# A nanobody against a helical face of a Nostocales TPR protein

The surface covered by this nanobody is a largely helical face of a tetratricopeptide (TPR_2) repeat protein from Nostocales, where aliphatic side chains lie beside glutamines and charged residues. All structures and binding outcomes described here are computed predictions, not experimental measurements.

Target sequence, possibly one domain of the protein: MIKYEQGDKETAIKQWQKAMKIDNKSAEPILALAVALYTKGEQQQAYQLAETALKLDKNFADTNFLKKNLWGDKIIADTQKLLSTPKMKTLLSQLR

Starting nanobody: EVQLVESGGGLVQAGGSLRLSCVASGIGANLDVMAWYRQPPGNERDWVATIIGRILVYADSVKGRFTVSRDNAKNTLYLQMNSLEPEDTATYYCWDILQDIWGQGTLVTVSS

In silico complex, binder last:
């Protein structure tokens, strides 16, 4: 998370990749990658990864939950942008 | 120094099948976070599928027809393409998302 806040998204992605080798069903690194891809313009890919992450743990859609998991302000803001899109609102409503 | 080489493309009739391979080599080669993209003639690259560990996601246009698999012993990522349509005609690329490395592509032509 620290590297994302400093704008070094590529290094942050490598750290999330390492976390996924320990637990490849973890919602946290998958959502973080989705957010990074969304900011790079990979919108459809980001939507599918974010949906996958939130199916694993829907608590990651909650800003307070992200703060408890030590996500920085920049990545939280970018996450809110992604989850507020019409596509993601539709996908998240279907998880109910 | 990671290199990706796609193969398995060719000419196939509509309704047919092909399996593409993406072989990774070099120091740091890793298939944990990979994608398939395609570029139809005269068009921009389109996302096809992504694999993250054991999680697979697909673009809506290929769901149910294409399957991604991985053989770590061979350092090879596969794309099994079934029920091919002329609209699937494109150059297919594999992409190491985290290293931002692309293969050179393999051409798939689907005739009607």
């Amino acid at each position: 998370m620290i590297k994302y806040e400093q704008g070094d998204k590529e290094t942050a992605i490598k750290q999330w990749q390492k976390a996924m080798k320990i637990d490849n069903k973890s919602a946290e690194p998958i959502l973080a990658l989705a957010v990074a891809l969304y900011t790079k313009g990979e919108q459809q890919q980001a939507y599918q990864l974010a949906e996958t992450a939130l199916k694993l743990d829907k608590n990651f859609a909650d800003t307070n939950f992200l703060k408890k998991n030590l996500w920085g302000d920049k990545i939280i803001a970018d996450t809110q942008k992604l989850l507020s899109t019409p596509k993601m609102k539709t996908l998240l409503s279907q998880l109910r | 120094e990671v290199q990706l080489v796609e193969s398995g493309g060719g000419l196939v009739q509509a309704g047919g099948s092909l399996r593409l391979s993406c072989v990774a080599s070099g120091i740091g080669a890793n298939l944990d976070v990979m994608a398939w993209y395609r570029q139809p003639p005269g068009n921009e690259r389109d996302w096809v599928a992504t694999i993250i560990g054991r999680i697979l996601v697909y673009a809506d246009s290929v769901k149910g027809r294409f399957t991604v698999s991985r053989d770590n012993a061979k350092n090879t990522l596969y794309l099994q393409m079934n029920s091919l349509e002329p609209e699937d005609t494109a150059t297919y690329y594999c992409w190491d998302i985290l290293q931002d490395i692309w293969g050179q592509g393999t051409l798939v032509t689907v005739s009607s």

Numbering runs sequentially along each chain and follows no antibody scheme. Initially, the binder's framework Y37 hydrogen-bonds to target E42 and Q45, while W47 rests on target Q44, Q45 and Q48. In CDR2, T50 also hydrogen-bonds to target Q45, and I52, I55 and V57 cover a mostly hydrophobic patch. L98 of CDR3 meets target I13 and Q17.

Every mutation is in the binder, and each mutant is made from and compared with the incumbent, the best design so far.

## 1. V57→I

The predicted effect of V57→I in CDR2 is neutral. Isoleucine lies against target Q48 and L49 as valine does, and the binder's Y58 backbone gains a hydrogen bond to Q48. The extra carbon seems to fit without advantage, so valine stays.

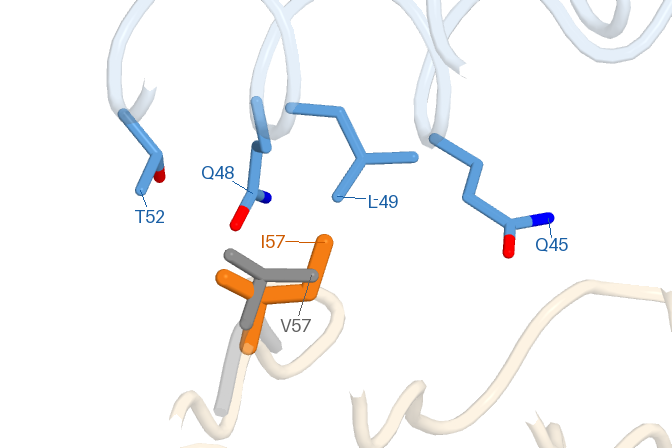
V57→I near target Q48 and L49, with the old side chain gray, the new one orange and target residues blue. The close-ups each come from a single predicted structure, whose polar contacts are dashed; a bond that most other predictions lack is treated as absent in the text.

## 2. V33→F and A59→S

With V33→F in CDR1 and A59→S in CDR2, predicted binding is far weaker. The original residues only graze target L33 and Q44, respectively, and the mutant has no reliable pose. Phenylalanine may be too bulky, but the two mutations cannot be separated, and both are dropped.

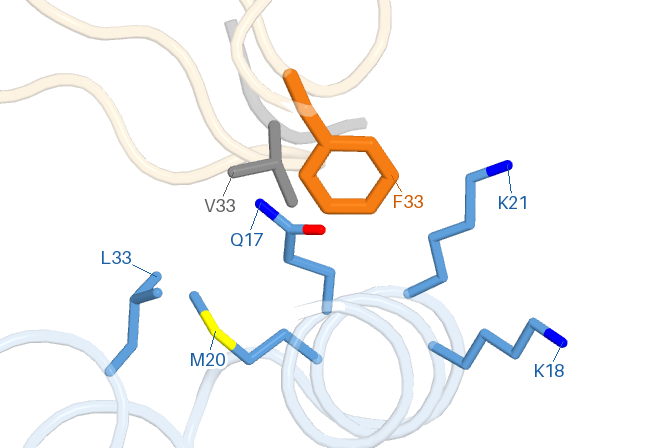
V33→F near target M20 and L33.

## 3. R54→W and Y58→L

The CDR2 pair R54→W and Y58→L leaves predicted binding essentially unchanged. Arginine brushes target N24, whereas tryptophan lies against target K25. Position 58 remains at the fringe of target Q48. The new aromatic contact brings no net gain in this pairing, and the incumbent stands.

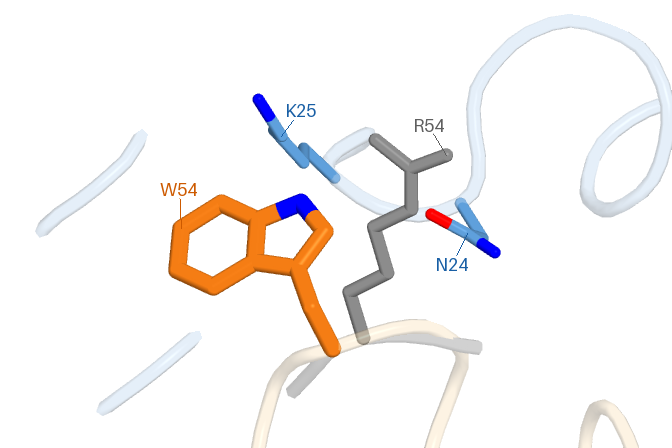
R54→W beside target N24 and K25.

## 4. I52→R

The CDR2 mutant I52→R is predicted to bind far worse. Isoleucine nestles among target M20, L33 and L49, while the arginine mutant cannot be placed with confidence. A long, charged side chain probably suits this nonpolar site poorly, and it is discarded.

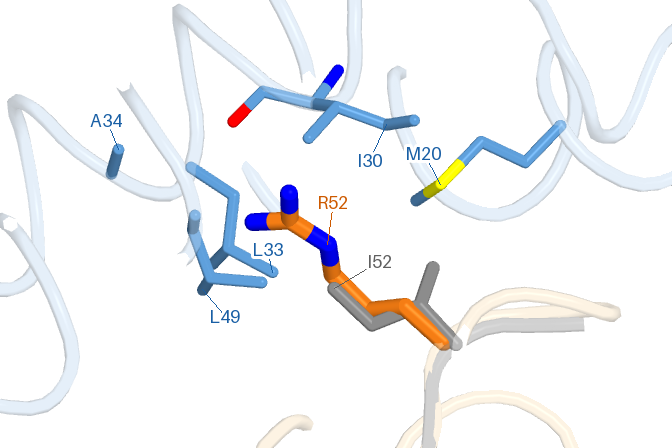
I52→R laid onto the incumbent's pose, near target M20, L33 and L49.

## 5. A35→R

For A35→R in CDR1, the predicted effect is strongly negative. Alanine makes only slight contact with target Q45, and no dependable pose emerges with arginine. A large residue might crowd the hydrogen bonds that binder Y37 and T50 make to that glutamine. Alanine is retained.

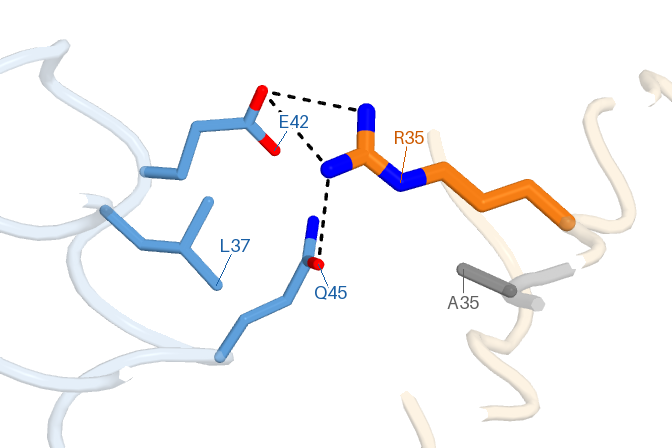
A35→R near target L37, E42 and Q45.

## 6. L98→S

L98→S in CDR3 is predicted to bind about as well as the incumbent. Leucine touches target I13 and Q17; serine touches target K14 and Q17 and hydrogen-bonds to the latter. The polar bond may compensate for lost hydrophobic contact, but leucine stays.

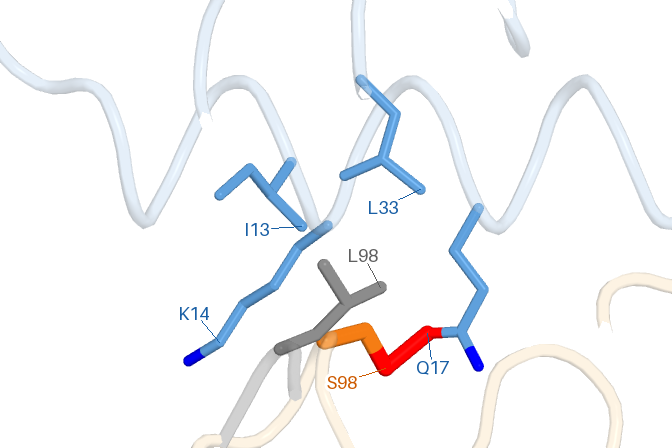
L98→S beside target I13, K14 and Q17.

## 7. D100→E

Predicted binding is stronger with D100→E in CDR3. Aspartate has no persistent target contact, whereas glutamate rests against target K9 and forms salt bridges with both K9 and K40. Since the charge is the same, the gain probably comes from the reach of one extra methylene. This mutant becomes the incumbent.

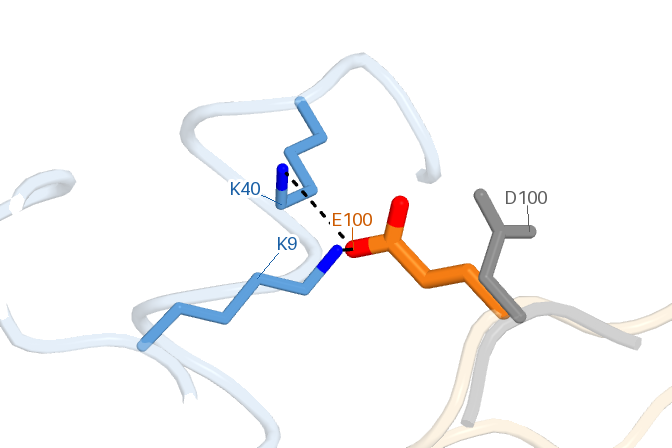
D100→E with target K9 and K40.

## 8. I97→V

I97→V in CDR3 makes little difference to predicted binding. Both side chains touch target L33, although binder I55 loses its contact with target I30 in the mutant. Either branched residue appears adequate, and isoleucine is kept.

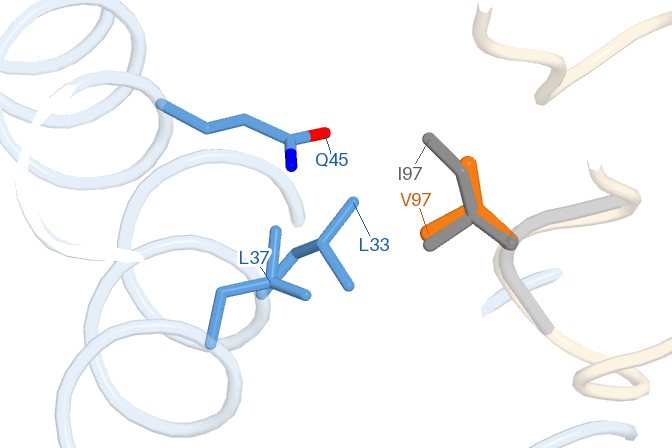
I97→V near target L33, L37 and Q45.

## 9. I55→E and L56→K

Together, I55→E and L56→K in CDR2 have a positive predicted effect. Glutamate keeps isoleucine's contacts with target I30 and T52 and adds target L56, presumably through its methylene groups. Binder position 56 has no lasting contact before or after, while binder I52 shifts from target L49 to I30. Neither mutation can take sole credit, and both enter the incumbent.

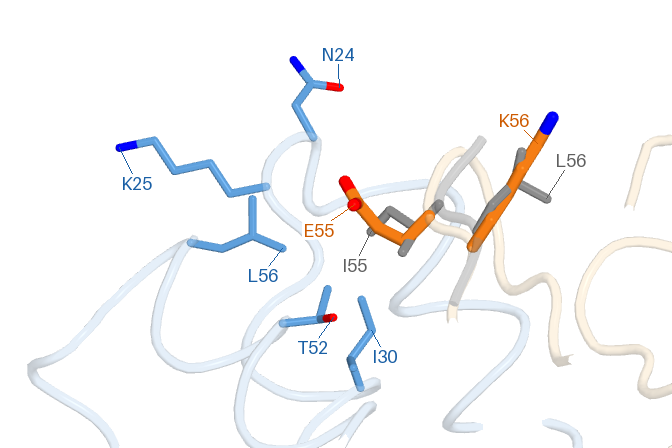
I55→E and L56→K near target I30, T52 and L56.

## 10. I52→V

Predicted binding holds about level with I52→V. Isoleucine now touches target M20 and I30, and valine reaches these along with target W16 and L33. The smaller residue may settle further into the patch, but its additional neighbours bring no advantage. The incumbent is unchanged.

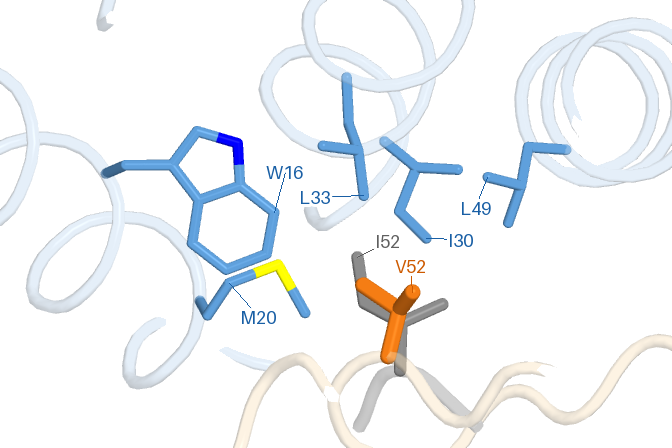
I52→V among target W16, M20, I30 and L33.

## 11. I52→Y

I52→Y makes predicted binding much weaker. Tyrosine keeps target M20 and I30 and adds P29 and L33, but binder I97 loses its contact with target L33. The ring may displace neighbouring packing, suggesting that this site prefers a compact aliphatic residue. Tyrosine is rejected.

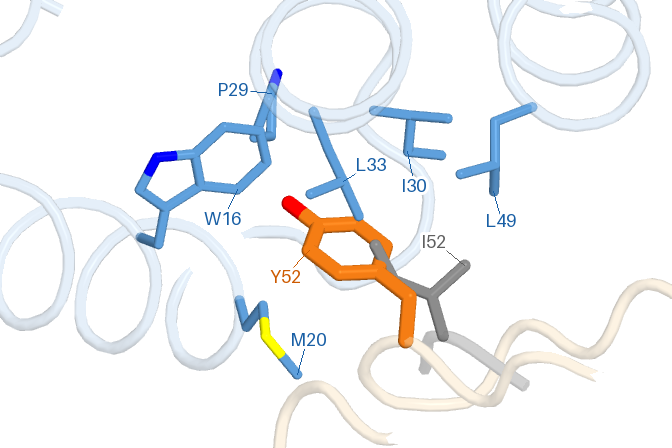
I52→Y among target M20, P29, I30 and L33.

## 12. W95→Q

The mutant W95→Q, at the base of CDR3, is predicted to bind better. Neither residue contacts the target consistently, so the contacts do not explain the gain. An indirect effect on the loop's shape is possible. Glutamine is carried forward.

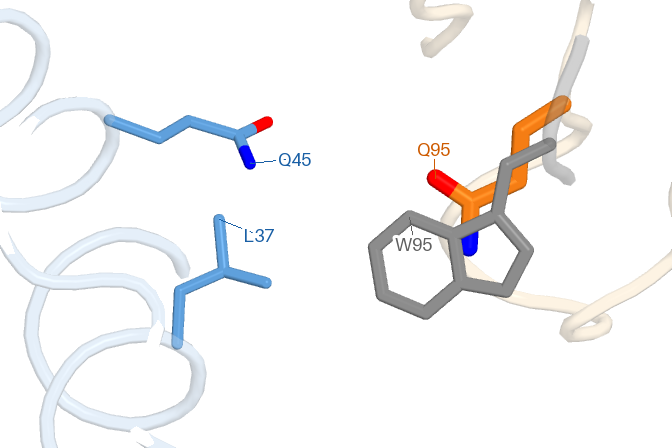
W95→Q near target L37 and Q45.

## 13. A35→I

A35→I has a large negative predicted effect. Alanine's light contact with target Q45 gives way to a complex with no trustworthy pose. Because nonpolar isoleucine fares as arginine does, size is a likelier cause than charge. Alanine remains.

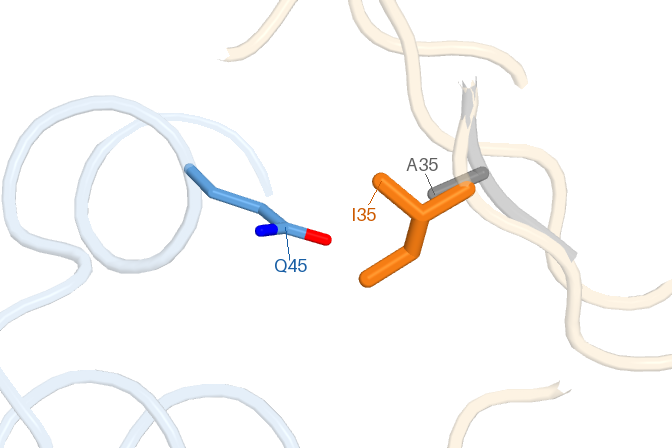
A35→I laid onto the incumbent's pose, beside target Q45.

## 14. E55→L

With E55→L, predicted binding is weaker. Of glutamate's three target partners, I30, T52 and L56, leucine keeps only T52, and binder I52 moves from target I30 back to L49. Greater hydrophobicity alone does not seem to help here. Glutamate stays, and the result suggests that it contributes to the gain of mutant 9.

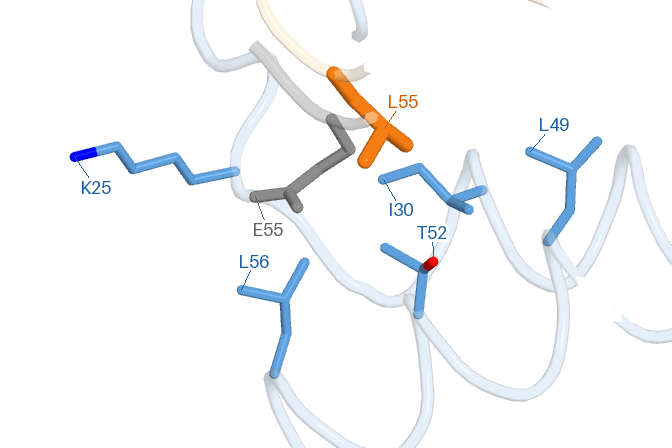
E55→L near target I30, T52 and L56.

## 15. R54→K and V57→I

Combining R54→K with V57→I gives a mutant predicted to bind much worse. Lysine skims target D23, where arginine has no stable contact, and position 57 keeps target Q48 and L49. The binder's Y58 backbone again bonds to Q48, but binder K63 loses its hydrogen bond to that residue and E55 loses target L56.

V57→I alone is neutral in the starting design, so the cause may be the lysine, the combination or the altered background. Neither mutation is kept.

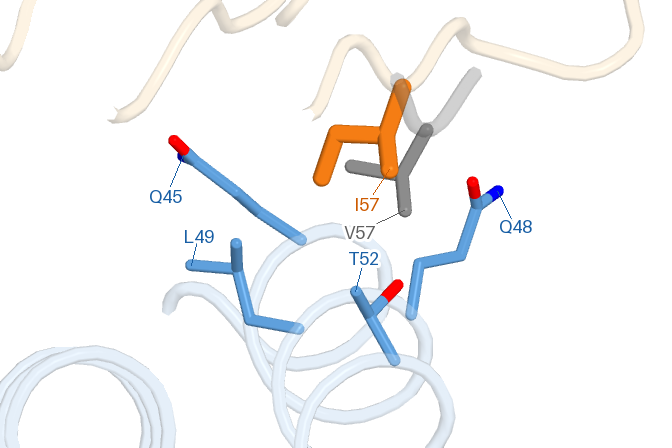
V57→I near target Q48, L49 and T52.

## 16. I52→V

Repeated on the incumbent that now carries Q95, I52→V again has a neutral predicted effect. This time valine touches only target M20 and I30, exactly as isoleucine does. The two appear interchangeable, and isoleucine stays.

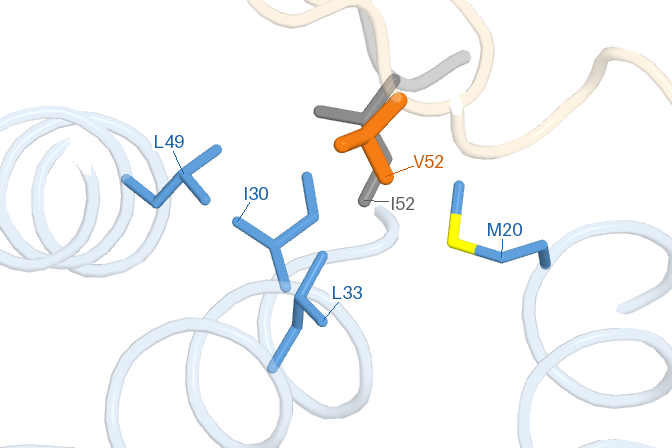
I52→V near target M20 and I30.

## 17. V57→T and A59→T

Predicted binding is far weaker for V57→T with A59→T. Valine lies on target Q48 and L49 and alanine just reaches target Q44, but the mutant yields no credible pose. A hydroxyl at 57 may disturb nonpolar packing, or threonine may crowd position 59. The pair is dropped with the cause unresolved.

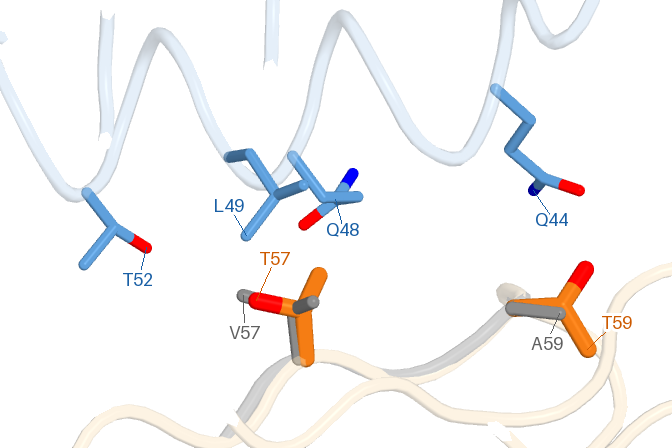
V57→T and A59→T laid onto the incumbent's pose, near target Q44, Q48 and L49.

## 18. V33→A

The predicted effect of V33→A is negligible. Valine's marginal contact with target L33 disappears, apparently at little cost. The position tolerates a smaller residue, though this does not establish that phenylalanine causes the loss in mutant 2. Valine is retained.

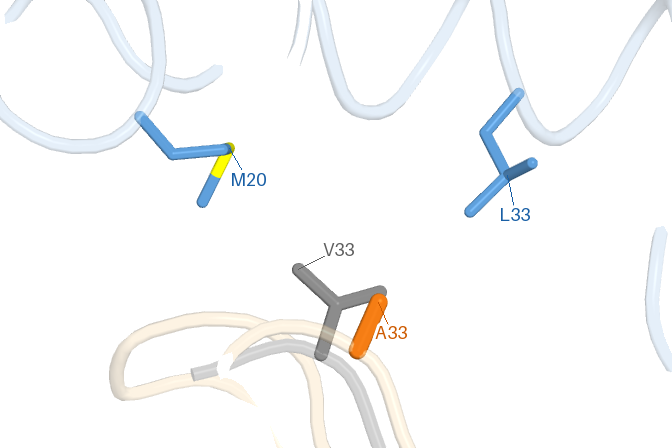
V33→A near target M20 and L33.

## 19. Y58→W

Y58→W is predicted to bind neither better nor worse. Both rings have only glancing contact with target Q48, consistent with a side chain that contributes little to the interface. The incumbent keeps tyrosine.

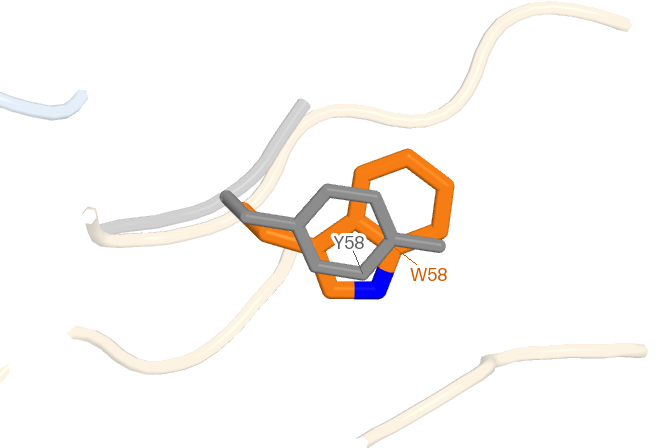
Y58→W, with no target residue close enough to be drawn.

## The best design and what the target favors

The best design carries I55→E, L56→K, W95→Q and D100→E. It is predicted to bind far better than the starting nanobody, with moderate confidence in the modelled interface.

Final sequence: EVQLVESGGGLVQAGGSLRLSCVASGIGANLDVMAWYRQPPGNERDWVATIIGREKVYADSVKGRFTVSRDNAKNTLYLQMNSLEPEDTATYYCQDILQEIWGQGTLVTVSS

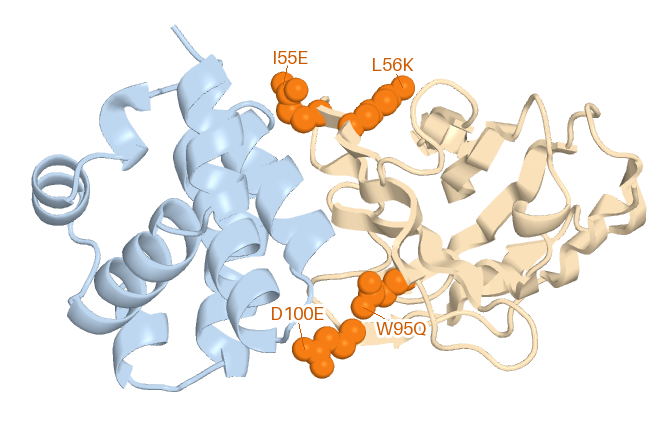
The whole final complex, with the target pale blue, the binder pale orange and side chains that differ from the start as orange spheres.

In the model, binder Y37, W47, T50 and K63 hold the target's polar stretch of E42, Q44, Q45 and Q48, although no mutant tests them. Binder L98 covers target I13, W16 and Q17, and serine is tolerated in its place.

The predictions favor compact aliphatic residues against the hydrophobic patch: isoleucine or valine at binder position 52, facing target M20 and I30, and valine at 57, facing target Q48 and L49. They favor glutamate at 100, long enough to reach target K9 and K40, and glutamate over leucine at 55, alongside K56. Glutamine is preferred to tryptophan at 95 for reasons that remain unclear.

The predictions disfavor arginine or tyrosine at binder position 52 and bulky replacements for A35, even though that alanine scarcely meets the target. V33→F, R54→K, V57→T and hydroxyl-bearing residues at 59 also warrant caution, but each appears only within an unfavorable pair, so none can be blamed alone.